# Substitutions in a nanobody against a putative pterin-4-alpha-carbinolamine dehydratase

The target is a putative pterin-4-alpha-carbinolamine dehydratase from Glutamicibacter.

Target sequence: MTSTGPLPRIESGQVPADLPDWMRDDRGLRAAYRFDSSSTALQFIVQVGLRAEQDNRHPHLDWRITTVELRLAPNQPERLSAPEMQLARHISIEASKLDAQVITGNQ

Starting nanobody, numbered sequentially along the chain: QLQLVESGGGLVQAGGSMRLSCAASGFGNIVDIGWHRQAPGKQRELVAKIYVGVAIYDDSVKGRFTISRDNTKNTVYLQMNSLKVEDTAVYYCAASVRRGGEWVKYWGQGTQVTVSS

In silico complex, binder last:
């Protein structure tokens, strides 16, 4: 999927309409998930890694036992691109397949 | 006030079909809604759900089960075809809503599905 028009800016702290897991901030898109076990978290990480290799776009990933936090930095300052949004959506679908608990607030 | 009510369970022979319904009342903005099941002696597992308009299925039911939603009745359905004995479980409706930046998950009471050989 490609966009031929300019991508909209997303204000810091906003939840994009089609990405309810993700929060926009000054460093890009952030999401965090809690899984039933560290084994399930590992399964998620593997699927994210495989998709990242396919897309040649690699999120920051912080794994802490059953919790995985992800960050997608925009290619351009203050702009999210279609590939970043597409990857974020695929990550959300993988988390949902594994029945992750979405962590939306700070700890 | 917020309720999920399952119906449609029962006894069916292997190879048969069954349709489950889950009526959701009192909910505002549902992020996902669908079905989990728990077989005797096993942990509860995801069966199918609709996440932001996308149908998601566990691999064990893909091609046999179809999830759908009727927004006019705020009801989600699970059509189960080609049923196997291993599909025997209590099926729970579950829905997630986003409230003030938090995800809150709600569960129904469950409906028994028994598949006999």
């Amino acid at each position: 999927m490609t966009s031929t028009g300019p991508l909209p800016r997303i204000e810091s702290g906003q939840v994009p309409a089609d990405l309810p897991d993700w929060m926009r901030d000054d460093r890009g898109l952030r999401a965090a998930y809690r899984f039933d076990s560290s084994s399930t978290a590992l399964q998620f990480i593997v699927q994210v890694g495989l998709r990242a290799e396919q897309d040649n776009r690699h999120p920051h990933l912080d794994w802490r036992i059953t919790t995985v936090e992800l960050r997608l930095a925009p290619n351009q300052p203050e702009r999210l691109s279609a590939p970043e949004m597409q990857l974020a959506r695929h990550i959300s679908i993988e988390a949902s397949k594994l029945d992750a608990q979405v962590i939306t607030g700070n700890q | 006030q917020l309720q999920l009510v399952e119906s449609g369970g029962g006894l069916v022979q292997a190879g048969g079909s069954m349709r489950l319904s889950c009526a959701a009342s009192g909910f505002g903005n549902i992020v996902d809604i669908g079905w989990h099941r728990q077989a005797p002696g096993k942990q509860r597992e995801l069966v199918a759900k609709i996440y932001v308009g996308v149908a998601i299925y566990d691999d064990s039911v893909k091609g046999r089960f179809t999830i759908s939603r009727d927004n006019t009745k705020n009801t989600v359905y699970l059509q189960m075809n080609s049923l196997k004995v291993e599909d025997t479980a209590v099926y729970y409706c579950a829905a997630s809503v986003r409230r003030g930046g938090e995800w809150v998950k709600y569960w129904g009471q469950g409906t028994q599905v028994t598949v006999s050989s």

All structures and effects on binding here are computational predictions, not measurements.

## Round 1: R98K

Problem: In the binder's CDR3, R98 lies against target V15 and T104 and hydrogen-bonds to the backbone of target P20. Would R98K be predicted to mature affinity?

Solution: Yes, it is predicted to mature affinity, and the variant becomes the running best. K98 keeps the bond to P20 without the V15 and T104 contacts. Those appear dispensable, though the contacts do not explain the gain.

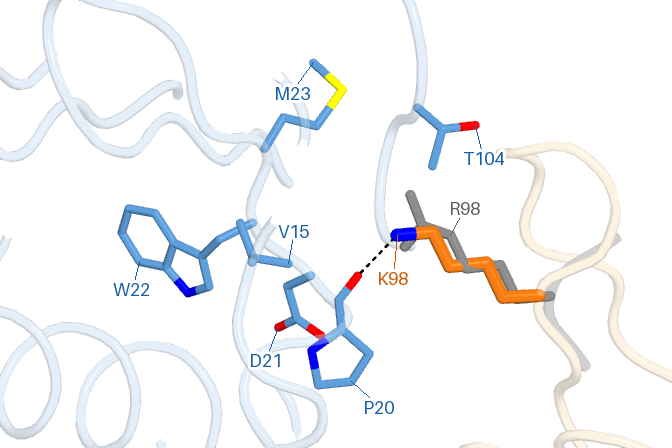
R98K is shown with the old side chain in gray, the new one in orange, and target residues including V15, P20 and T104 in blue. Only one of the repeated predictions is pictured each time, with dashes for its possible hydrogen bonds; the text counts only contacts that most of the models share.

## Round 2: Y51T

Problem: Binder Y51, in CDR2, rests on target P20, S92, I93 and S96 and hydrogen-bonds to D21. Does the Y51T variant show enhanced predicted affinity over the running best?

Solution: No, predicted affinity is greatly diminished, and Y51 stays. The variant cannot be placed reliably on the target. Threonine has a hydroxyl too, but is probably too short to reach D21 or cover the helix as the ring does.

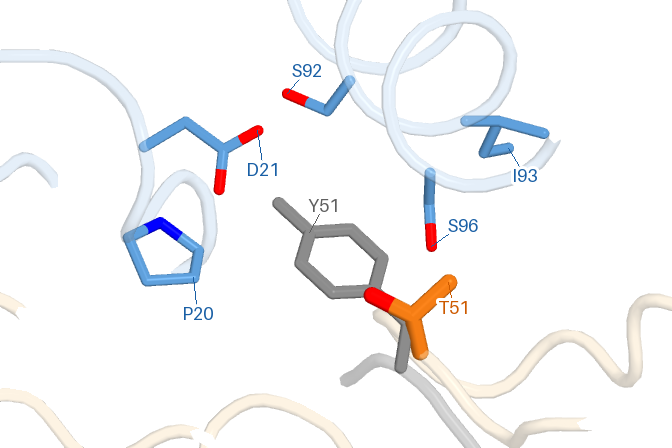
Y51T is shown with target P20, D21, S92, I93 and S96.

## Round 3: E102R and K105L

Problem: In the binder's CDR3, E102 grazes target T104, and K105 forms a salt bridge with target D99. What is expected to happen to binding with E102R and K105L?

Solution: Binding is expected to deteriorate sharply, so neither is kept. R102 still only grazes T104, L105 finds no lasting partner, and binder G101 loses its backbone hydrogen bond to T104. Removing the charge opposite D99 is a likely cause, although E102R may contribute.

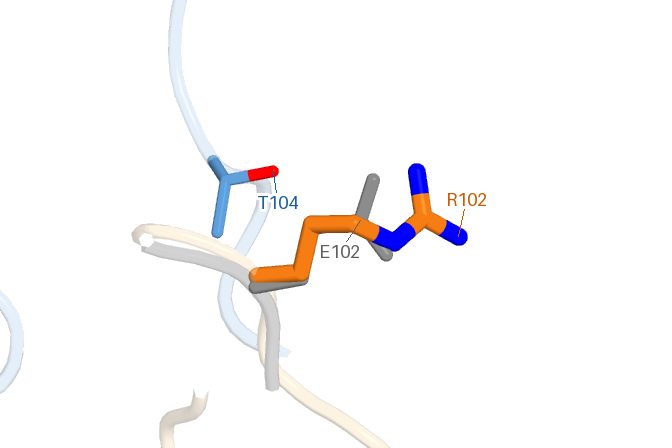
E102R is shown beside target T104.

## Round 4: V52Y and G101F

Problem: Binder V52, in CDR2, sits against target D18 and P20, while the backbone of G101, in CDR3, hydrogen-bonds to target T104. Would V52Y with G101F be predicted to mature affinity?

Solution: No, the pair severely erodes predicted affinity and is dropped. Y52 retains only P20, and F101 loses the T104 bond and merely brushes target G105. Binder V31 and Y51 also lose contact with P20. One or both bulky rings may shift the binder away from these target loops.

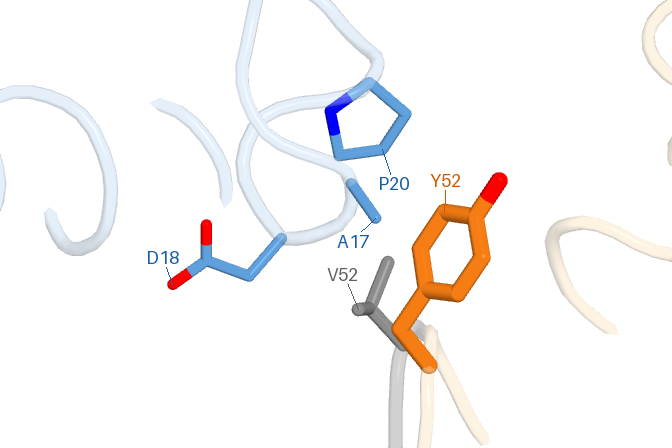
V52Y is shown with target A17, D18 and P20.

## Round 5: G101N

Problem: Binder G101 has no side chain and holds target T104 through a backbone hydrogen bond. Does the G101N variant show enhanced computed affinity over the running best?

Solution: No, computed affinity is comparable, and G101 stays. N101 makes the same backbone bond, which suggests that the bond does not require glycine and that the added amide contributes little.

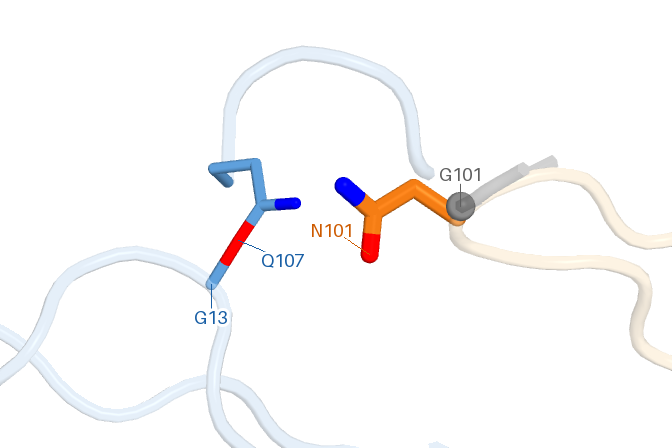
G101N is shown with target G13 and Q107.

## Round 6: V54Y and K105R

Problem: Binder V54, in CDR2, only skims R89 and I93 on the target helix, and binder K105 pairs with target D99. What happens to modelled binding when the binder carries V54Y and K105R?

Solution: Modelled binding improves, and both substitutions join R98K in the running best. Y54 settles against I93, R105 keeps the salt bridge, and binder W103 gains a backbone-to-backbone hydrogen bond with target V102. The ring may cover the helix better, or arginine's broad charged group may meet D99 more comfortably. This round cannot separate the two.

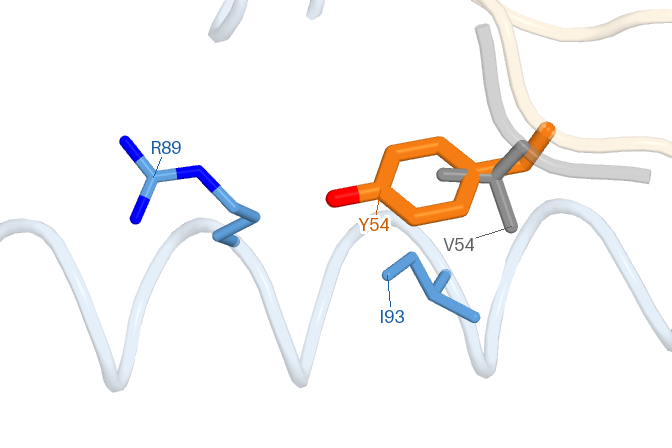
V54Y is shown with target R89 and I93.

## Round 7: Y51I and W103L

Problem: Binder Y51 hydrogen-bonds to target D21 and rests on S92 and S96. Binder W103, in CDR3, lies against target P20, D21 and V102 and shares a backbone bond with V102. Would Y51I with W103L be expected to mature affinity?

Solution: No, expected affinity erodes heavily, and the running best stands. No dependable bound arrangement emerges. Both replacements remain hydrophobic but lack rings and side-chain hydrogen bonding. Given round 2, losing Y51 may be enough to explain the result.

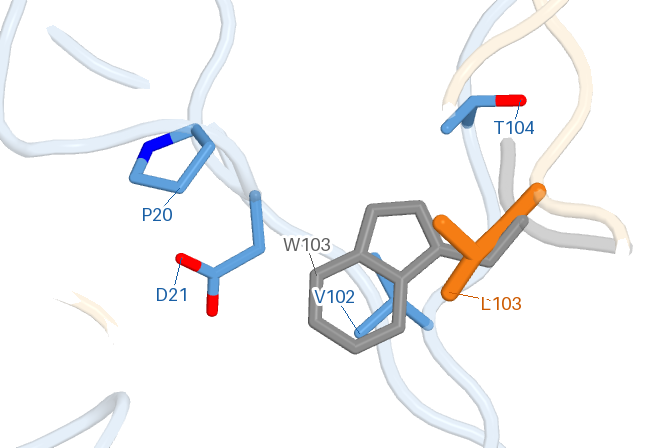
W103L is shown with target P20, D21, V102 and T104.

## Round 8: I56Y and W103R

Problem: Binder I56, in CDR2, leans on target S96 and K97, while binder W103 covers target P20, D21 and V102. Does the variant with I56Y and W103R show enhanced predicted affinity?

Solution: No, predicted affinity is much diminished, and both are discarded. Y56 touches K97 but not S96. R103 gains a salt bridge to D21 and still meets V102, but loses P20 and the backbone bond. The new charge pair may not repay the lost contacts, though either substitution could be responsible.

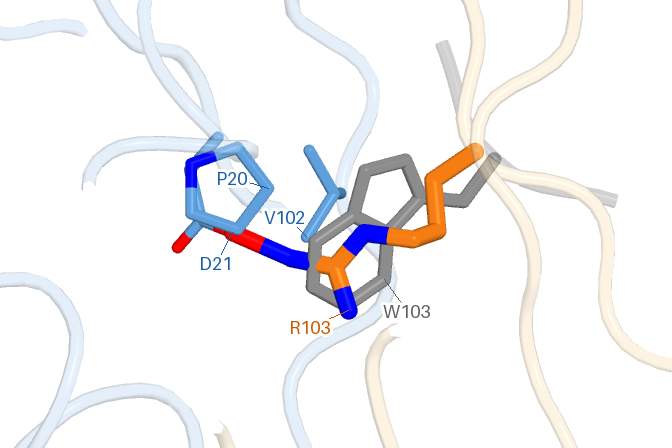
W103R is shown with target P20, D21 and V102.

## Round 9: W103F and R105M

Problem: Binder W103 spans target P20, D21 and V102, and binder R105 forms a salt bridge with target D99. What is predicted to happen to binding with W103F and R105M?

Solution: Binding is predicted to deteriorate greatly, so neither carries forward. F103 still fits against target P20, V102 and T104, although without the backbone bond, while M105 makes no stable contact. As in round 3, the missing positive charge is the likelier cause.

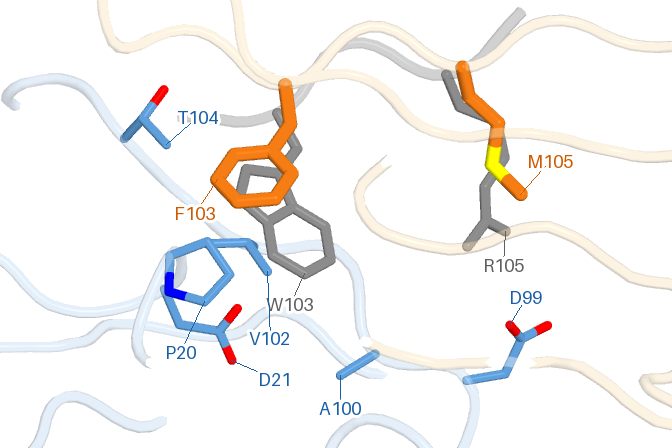
W103F and R105M are shown with target residues including P20, D99, V102 and T104.

## Round 10: V31Q and K49L

Problem: Binder V31, in CDR1, touches target P20. Binder K49, in CDR2, lies against target S96, hydrogen-bonds to its side chain and backbone, and forms a salt bridge with D99. Would V31Q with K49L count as affinity-maturing in the predictions?

Solution: No, predicted affinity erodes steeply, and the pair is dropped. The binder has no convincing placement. Leucine cannot make any of lysine's polar bonds, which probably matters most, though a polar glutamine beside P20 could also hurt.

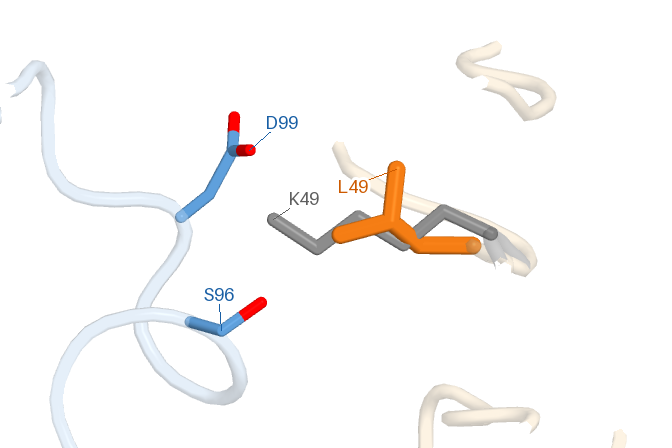
K49L is shown near target S96 and D99, with the variant laid onto the earlier design's pose.

## Round 11: R105S

Problem: Binder R105 reaches the target through its salt bridge with D99. Does the R105S variant show enhanced modelled affinity over the running best?

Solution: No, modelled affinity is strongly diminished, and R105 stays. S105 has no consistent contact, and binder W103 loses its backbone bond to target V102, although binder Y54 picks up target R89. This single substitution isolates position 105, which seems to need a long, positive side chain.

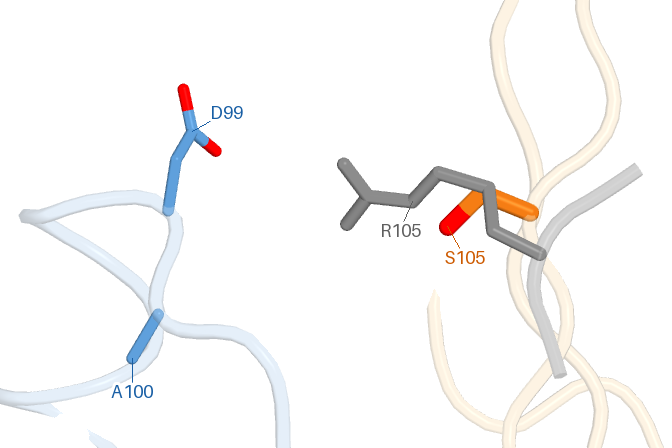
R105S is shown with target D99 and A100.

## Round 12: K49T

Problem: Binder K49 engages both target S96, in the helix, and D99, in the following loop. What happens to computed binding when the binder carries K49T?

Solution: Computed binding deteriorates drastically, and K49 is retained. The complex no longer takes a trustworthy shape. Short, neutral threonine probably cannot span S96 and D99, which supports the idea that losing this lysine also drives the result of round 10.

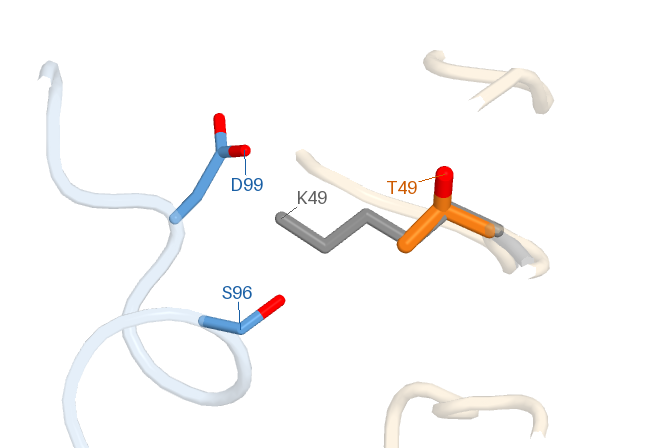
K49T is shown near target S96 and D99, with the variant superimposed on the earlier design's pose.

## Round 13: R105E

Problem: Binder R105 sets a positive charge against the carboxylate of target D99. Would R105E be predicted to mature affinity?

Solution: No, it greatly erodes predicted affinity, and the running best is unchanged. Unlike the variants with a neutral residue here, this one has no reliable bound position. Glutamate probably adds repulsion from D99 to the loss of the salt bridge.

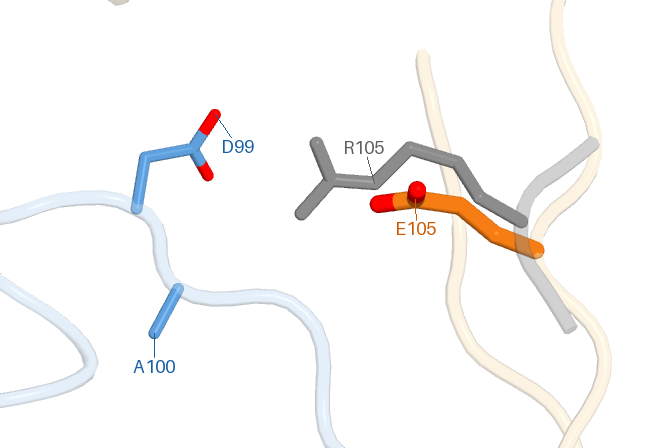
R105E is shown near target D99 and A100, with the variant overlaid on the earlier design's pose.

## Round 14: Y51I and W103Y

Problem: Binder Y51 contacts target D21, S92 and S96, and binder W103 contacts target P20, D21 and V102. Is the variant with Y51I and W103Y expected to show enhanced affinity?

Solution: No, expected affinity is far lower, and neither is kept. Once more, the binder's placement is uncertain. A ring at 103 does not rescue a design carrying Y51I, which points to the loss of Y51 as the cause shared with round 7.

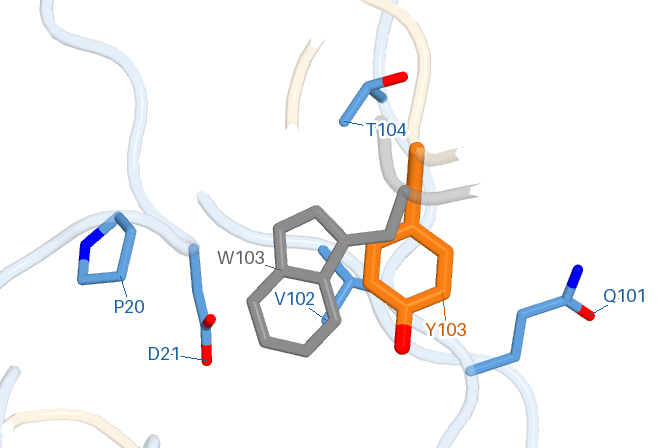
W103Y is shown with target residues including P20, D21 and V102.

## Round 15: K98I and W103H

Problem: Binder K98 hydrogen-bonds to the backbone of target P20. Binder W103 rests on target P20, D21 and V102 and bonds to the V102 backbone. What happens to predicted binding with K98I and W103H?

Solution: Binding is predicted to improve, and both enter the running best. I98 only brushes P20. H103 gives up D21 and the V102 backbone bond, but stays against P20 and V102 and now hydrogen-bonds to the P20 backbone. Its compact polar ring may take over the lysine's role while preserving packing, though neither substitution can be credited alone.

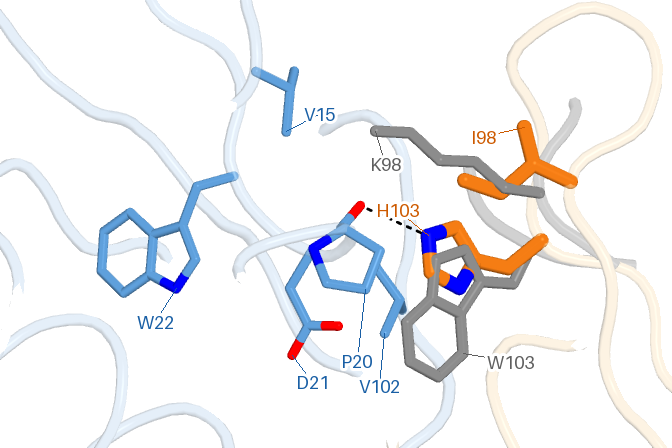
W103H and K98I are shown with target residues including V15, P20, D21 and V102.

## Round 16: Y54V

Problem: Binder Y54 now lies against target R89 and I93. Would Y54V, which restores the starting residue, be predicted to mature affinity?

Solution: No, predicted affinity stays about flat, and the running best keeps Y54. V54 makes only glancing contact with R89 and I93, while binder Y51 picks up I93, perhaps compensating. This hints that K105R matters more in round 6, although the surrounding sequence now differs.

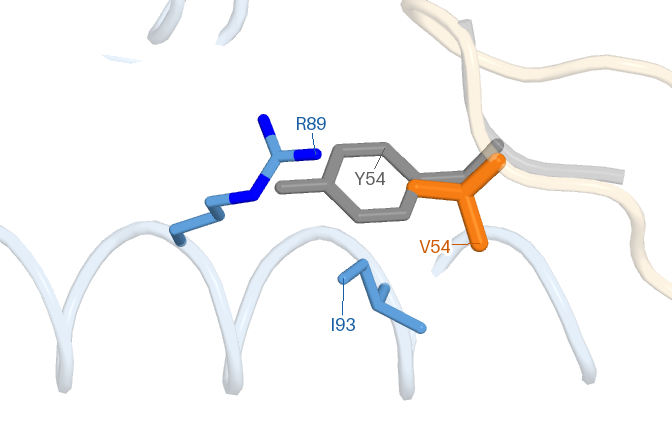
Y54V is shown with target R89 and I93.

## The design with V54Y, R98I, W103H and K105R

The overall best design comes from round 15. It is predicted to bind far better than the starting nanobody, and its interface is modelled with confidence.

Final sequence: QLQLVESGGGLVQAGGSMRLSCAASGFGNIVDIGWHRQAPGKQRELVAKIYVGYAIYDDSVKGRFTISRDNTKNTVYLQMNSLKVEDTAVYYCAASVIRGGEHVRYWGQGTQVTVSS

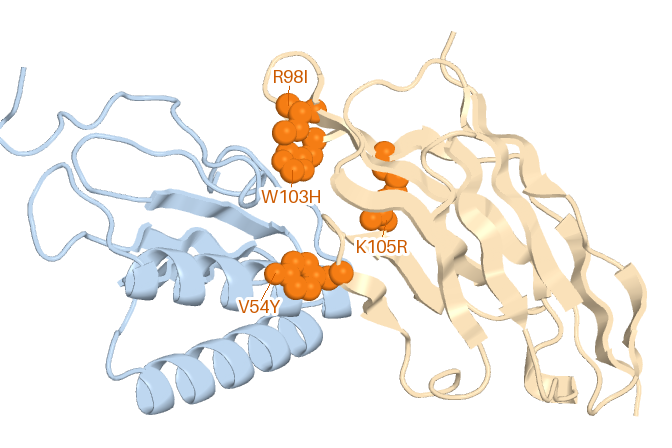
The final complex is shown with the target in pale blue, the binder in pale orange, and the side chains that differ from the start as orange spheres.

## What does this target want from a binder?

The predictions favor two long, positive side chains around target D99. Binder K49 supplies one and also holds target S96. Position 105 supplies the other, as lysine or perhaps preferably arginine. In the binder's framework, H36 adds a hydrogen bond to D99 and L46 rests against it, though neither is varied.

They also favor tyrosine at binder position 51, linking target D21 to the helix at S92 and S96. At binder position 103, the favored designs place a ring with a hydrogen-bond donor against target P20 and V102, and histidine paired with I98 fares best. Modest hydrophobic side chains complete the surface, with binder V31 and V52 on target P20 and binder I56 on target S96 and K97. There is latitude at binder position 54, for valine or tyrosine, and at 101, for glycine or asparagine.

The predictions argue most clearly against replacing binder K49 or Y51 with small or aliphatic residues, and against a neutral or acidic residue at 105. Large rings at 52, 56 and 101 and arginine at 103 also call for caution, although that evidence comes only from paired substitutions.